# A nanobody against the methyltransferase RsmD

The target is the bacterial 16S rRNA (guanine(966)-N(2))-methyltransferase RsmD.

Target sequence: MKILGGRYKGLTIDTSKNILYRPTQTRIRKSIFDILAPFTYSSVLDLYSGSGILGFESASRGAESITFVDNNSASIKMLNRNKTKFDSPEFFVIRKKVFSYLKGLNDNYDLIFADPPYDKLDYSLLINMCIEKLSKNGKLIVEMSNNKFSFKDSIERKYGDTKIVICNQK

Starting nanobody, numbered sequentially along the chain: QVQLQESGGGLVQAGGSLRLSCAVSGITISGRMMYWYRQAPGKQRELVAIIHVLGLTRYADSAKGRFTISRDNTKNTVYLQMDNLKPEDTAVYYCNARNDGDRYWGQGTQVTVSS

All structures and binding outcomes described here are predicted by computation, and none has been measured in an experiment.

## The three CDR loops and the target surface around F92

Trial 1 makes the changes L56Y/D100Y, and predicted binding is far weaker than for the starting design, which remains the baseline. Before the changes, L56 in CDR2 only grazes target F92, V93 and I94, while D100 in CDR3 hydrogen-bonds with target N108 and K136. The variant cannot be placed reliably on the target, so its contacts do not reveal which tyrosine is responsible.

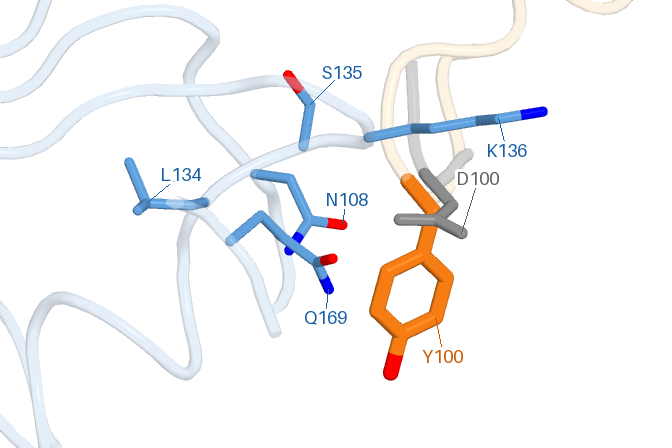
D100Y near target N108, K136 and Q169, with the old side chain in gray, the new one in orange and target residues in blue. Throughout, dashed lines are the polar contacts of just the one model drawn; a bond that most other predictions lack is treated as absent in the text.

With R58K in trial 2, computed binding stays about level, and the change is not kept. R58 in CDR2 rests against target E90 and F92, close to the like charge of target K83. Lysine keeps that packing without the close approach to K83, and binder R32 gains a hydrogen bond to the backbone of target N106, but no net benefit appears.

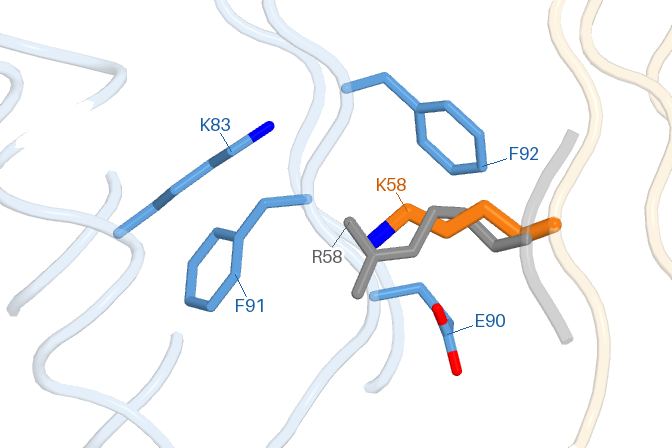
R58K beside target K83, E90, F91 and F92.

Trial 3 introduces M33F/L54V, and computed binding goes up sharply. In CDR1, F33 preserves methionine's contact with target F92 and its backbone hydrogen bond to target D107, and also reaches target Y109. In CDR2, V54 meets target I94 and Y101, as leucine does. Elsewhere, binder T28 and R32 gain contacts with target N106, while binder R103 loses its salt bridge to target E64. A rigid ring lying against two aromatic partners is a plausible source of the gain, although neither change is tested alone. Both enter the baseline.

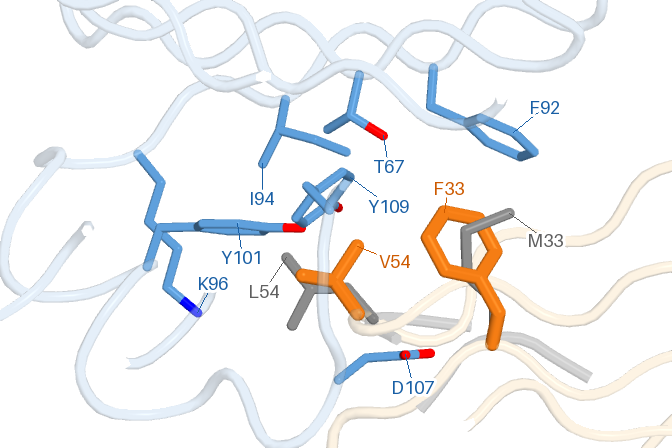
M33F/L54V among target F92, I94, Y101, D107 and Y109.

F33H/D100H follows in trial 4, with much weaker predicted binding, and is set aside. No dependable binding arrangement emerges. Histidine may be too polar to replace phenylalanine against target F92 and Y109, but the second change could also disturb the hydrogen bonds from binder D100 to target N108, K136 and Q169.

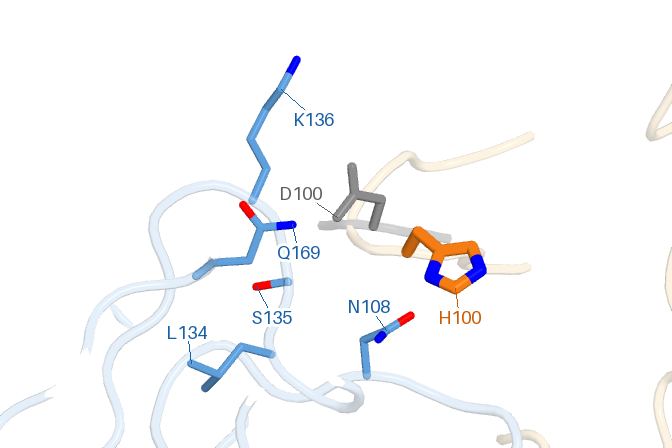
D100H with target N108, K136 and Q169.

Trial 5 tests G31S/R98S. Computed binding goes down steeply, and the baseline stands. Binder G31 pairs its backbone with those of target N106 and D107, while R98 in CDR3 hydrogen-bonds to target S43 and forms a salt bridge with target D110. A short, neutral serine cannot reproduce that bridge, though the variant's position is too uncertain to show what is actually lost.

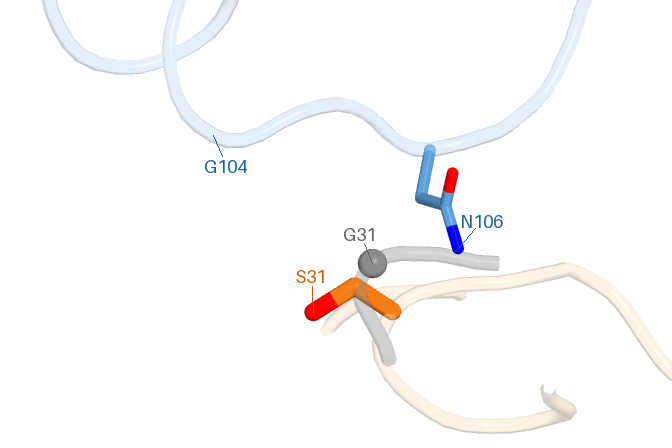
G31S next to target G104 and N106.

## CDR2 and the target's 101–108 segment

In trial 6, V53P makes predicted binding stronger and is carried forward. Binder V53 touches target Y101 and L105, whereas proline touches only L105, so the contacts do not explain the gain. Proline restricts backbone rotation and may hold CDR2 in a shape suited to the target.

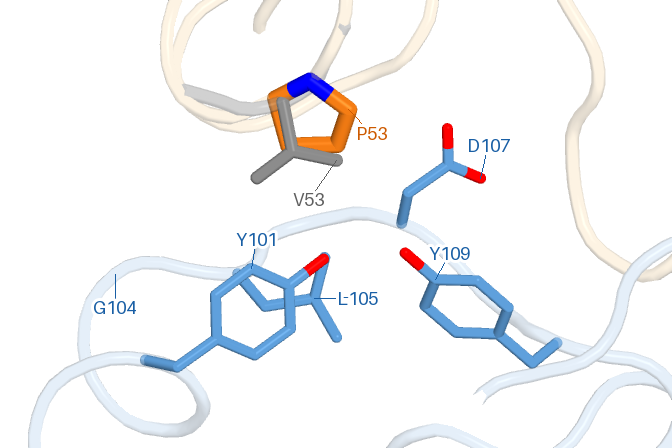
V53P facing target Y101, G104 and L105.

Trial 7 combines R58K/N99D, and predicted binding is essentially unchanged, so neither change is adopted. In this baseline, binder R58 forms a salt bridge with target E90. Lysine gives that up but still hydrogen-bonds to the backbone of target F91 and lies against target F92, which may be enough. Binder position 99 only brushes target N108, whether as asparagine or aspartate.

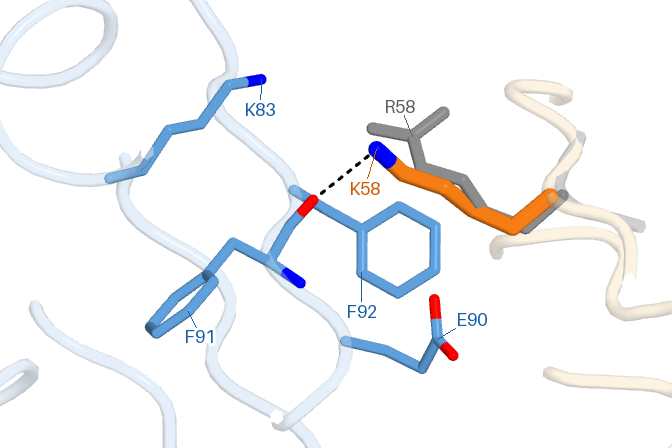
R58K shown with target K83, E90, F91 and F92.

S30P/G31L/L56F, in trial 8, sends computed binding far down and is dropped. Binder P30 retains the backbone hydrogen bond to target N106. L31 adds packing against N106 but loses glycine's backbone pairing with target D107, and F56 meets target F92 and I94 as leucine does. Binder T28 trades packing for a hydrogen bond with N106, and the bridge from binder R58 to target E90 disappears. Added bulk or stiffness may shift the loops, but no single change can be blamed.

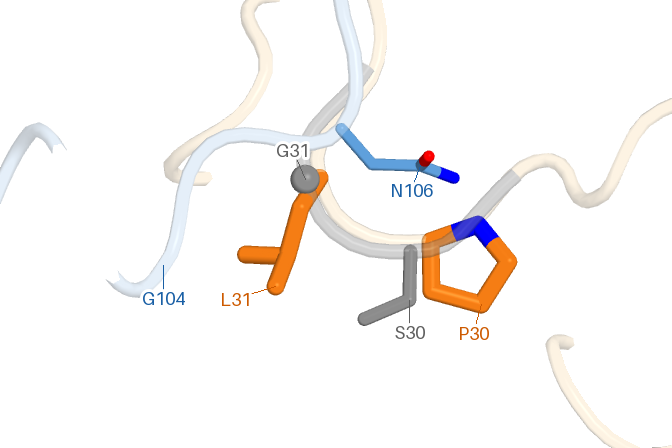
S30P/G31L alongside target G104 and N106.

Trial 9 applies I50V/P53N, and predicted binding is far weaker, leaving the baseline as it is. The shorter V50 keeps contact with target F92 but no longer reaches target E90. N53 still touches target L105 and adds packing and a hydrogen bond with target Y101. However, binder H52 and L56 both lose target I94, and binder T28 loses target N106. The new bond apparently cannot repay looser packing across the site.

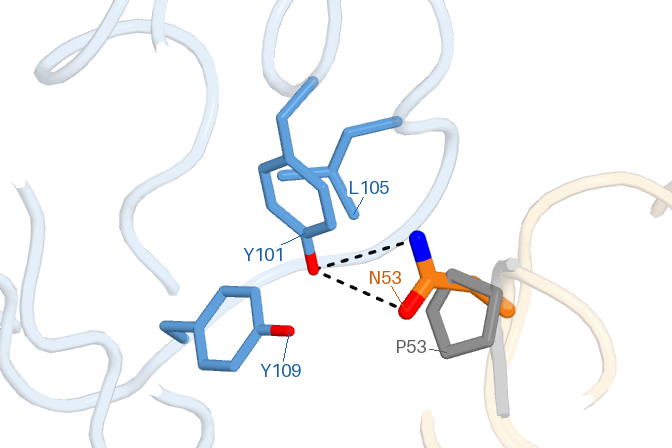
P53N near target Y101, L105 and Y109.

For T28Y/V54W in trial 10, computed binding goes down by a wide margin, and the pair is discarded. Binder T28 leans on target N106, whereas tyrosine finds no lasting partner. W54 keeps target Y101 but exchanges target I94 for K96 and G104. Binder H52 gains contacts with target T67 and Y101, while binder R58 loses its bridge to target E90. The large indole may displace CDR2, though the loss at position 28 could matter too.

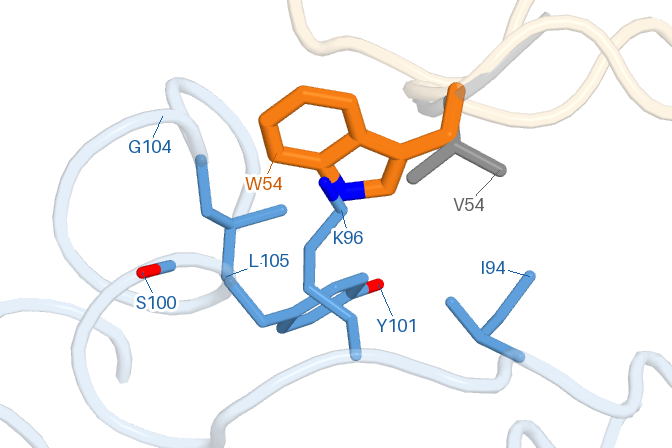
V54W among target I94, K96, Y101 and G104.

## CDR1 and CDR3 at the target's loops

Trial 11 brings S30D/G31A/D100K, and predicted binding is stronger. All three join the baseline. D30 keeps the backbone hydrogen bond to target N106, while A31 loses the pairing with target D107 but keeps that with N106 and adds packing there. K100 retains the backbone bond to target N108 and pairs backbone to backbone with target K136, giving up aspartate's packing on K136 and bond to target Q169. A positive charge may suit a region containing target D107 and D110, but lysine forms no salt bridge, and the three contributions cannot be separated.

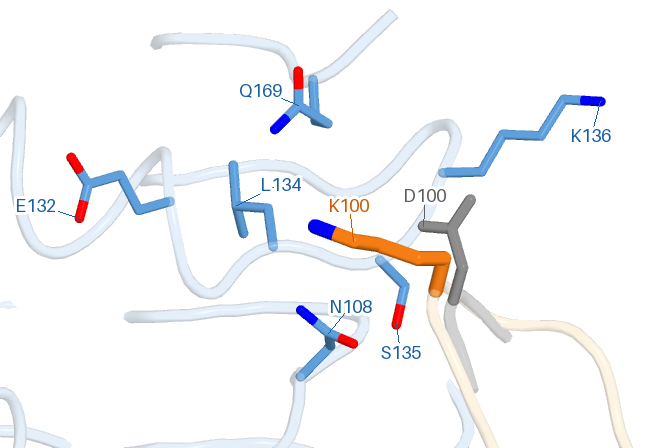
D100K beside target N108, E132, K136 and Q169.

## The target's aromatic patch and its polar rim

H52F alone makes up trial 12. Computed binding goes down sharply, so histidine stays. Binder H52 nestles against target F92, I94 and Y101 while hydrogen-bonding to target T67. Phenylalanine is larger and has no ring nitrogen to make that bond. Either difference could explain why the variant has no trustworthy placement.

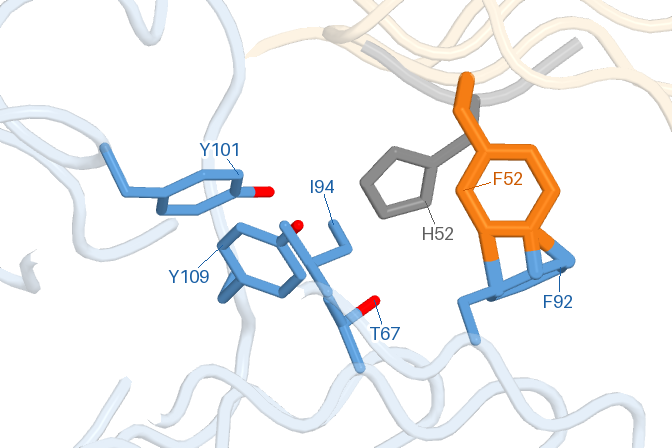
H52F surrounded by target T67, F92, I94 and Y101.

Trial 13 tests F33L, and predicted binding is much weaker. The baseline keeps F33, whose ring contacts target F92 and Y109. With leucine, the nanobody settles into no reliable orientation, which suggests that hydrophobicity alone is insufficient here.

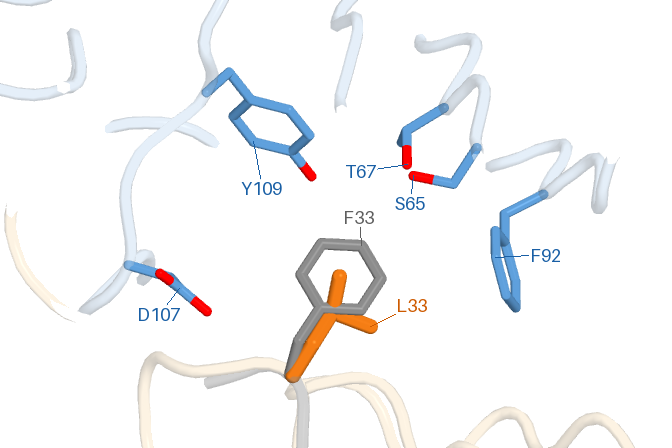
F33L, overlaid on the baseline's pose, with target T67, F92, D107 and Y109.

With F33I in trial 14, computed binding goes far down, and the change is rejected. The modelled complex is again uncertain. Isoleucine branches next to the backbone and may fit poorly against target F92 and Y109. Since the starting methionine does support a defined interface, this site seems to accept a flexible, unbranched chain more readily than a branched one.

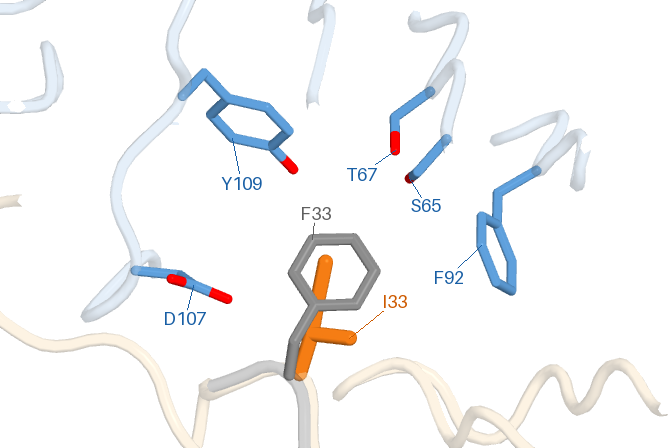
F33I near target T67, F92, D107 and Y109.

Trial 15 makes the changes T28V/F33W/L56W. Predicted binding is far weaker, and none is retained. In the baseline, T28 touches target N106, and F33 and L56 both lie against target F92. Two tryptophans might crowd that shared partner, but no convincing complex is available to confirm it.

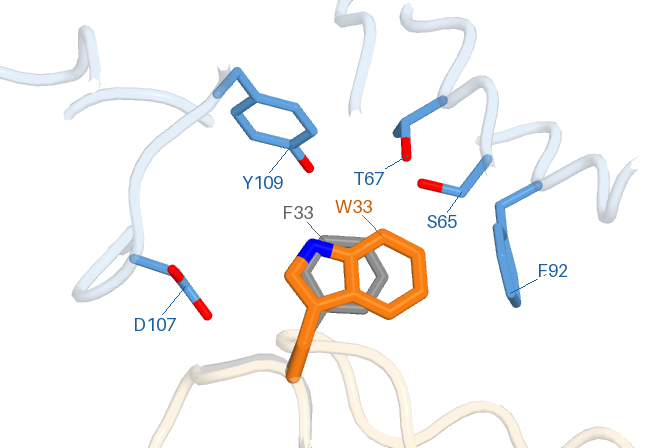
F33W with target T67, F92, D107 and Y109.

In trial 16, R98I makes predicted binding weaker, and arginine is kept. Isoleucine forfeits the hydrogen bond to target S43 and the salt bridge with target D110, and merely skims target D107. Binder K100 also loses its backbone bond to target N108, suggesting that arginine helps anchor the neighboring part of CDR3.

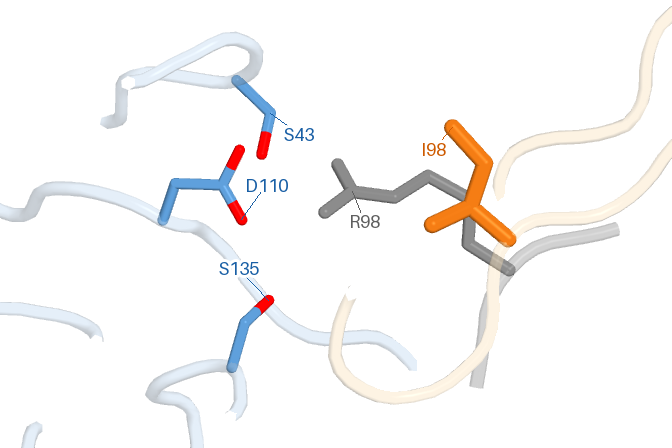
R98I beside target S43, D110 and S135.

## The interface as a whole

The best design carries S30D/G31A/M33F/V53P/L54V/D100K. Its predicted binding is far stronger than that of the starting nanobody, and its interface is modelled with confidence.

Final sequence: QVQLQESGGGLVQAGGSLRLSCAVSGITIDARFMYWYRQAPGKQRELVAIIHPVGLTRYADSAKGRFTISRDNTKNTVYLQMDNLKPEDTAVYYCNARNKGDRYWGQGTQVTVSS

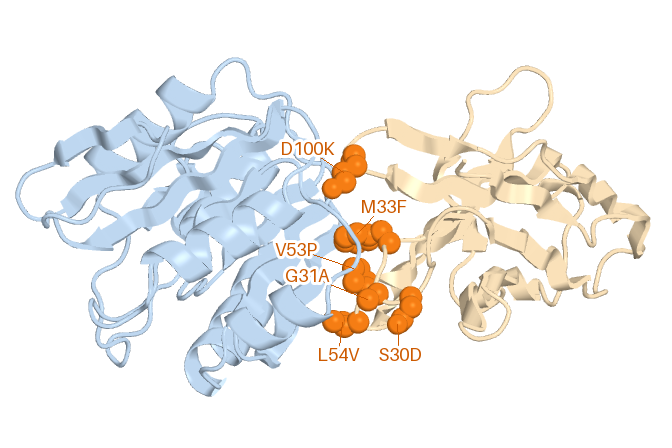
The final complex, with the target in pale blue, the binder in pale orange and side chains that differ from the start as orange spheres.

The predictions favor a binder that covers target F92, I94, Y101 and Y109 with closely fitted side chains. Single changes give the clearest guidance: phenylalanine over leucine or isoleucine at binder position 33, a hydrogen-bonding histidine over phenylalanine at 52, and proline over valine at 53. At the rim, they favor arginine at 98, reaching target S43 and D110, and accept either arginine or lysine at 58.

Evidence from combined changes is less certain. It points to moderately sized aliphatic residues at binder positions 50, 54 and 56, and to a CDR1 whose backbone bonds with target N106 and D107. Binder D30, A31 and K100 are favored as a set. The predictions argue against branched aliphatic residues at 33 and against removing the polar anchors at 52 and 98. They also discourage added aromatic bulk at 28, 54, 56 or 100, since every combination that includes it has much weaker computed binding.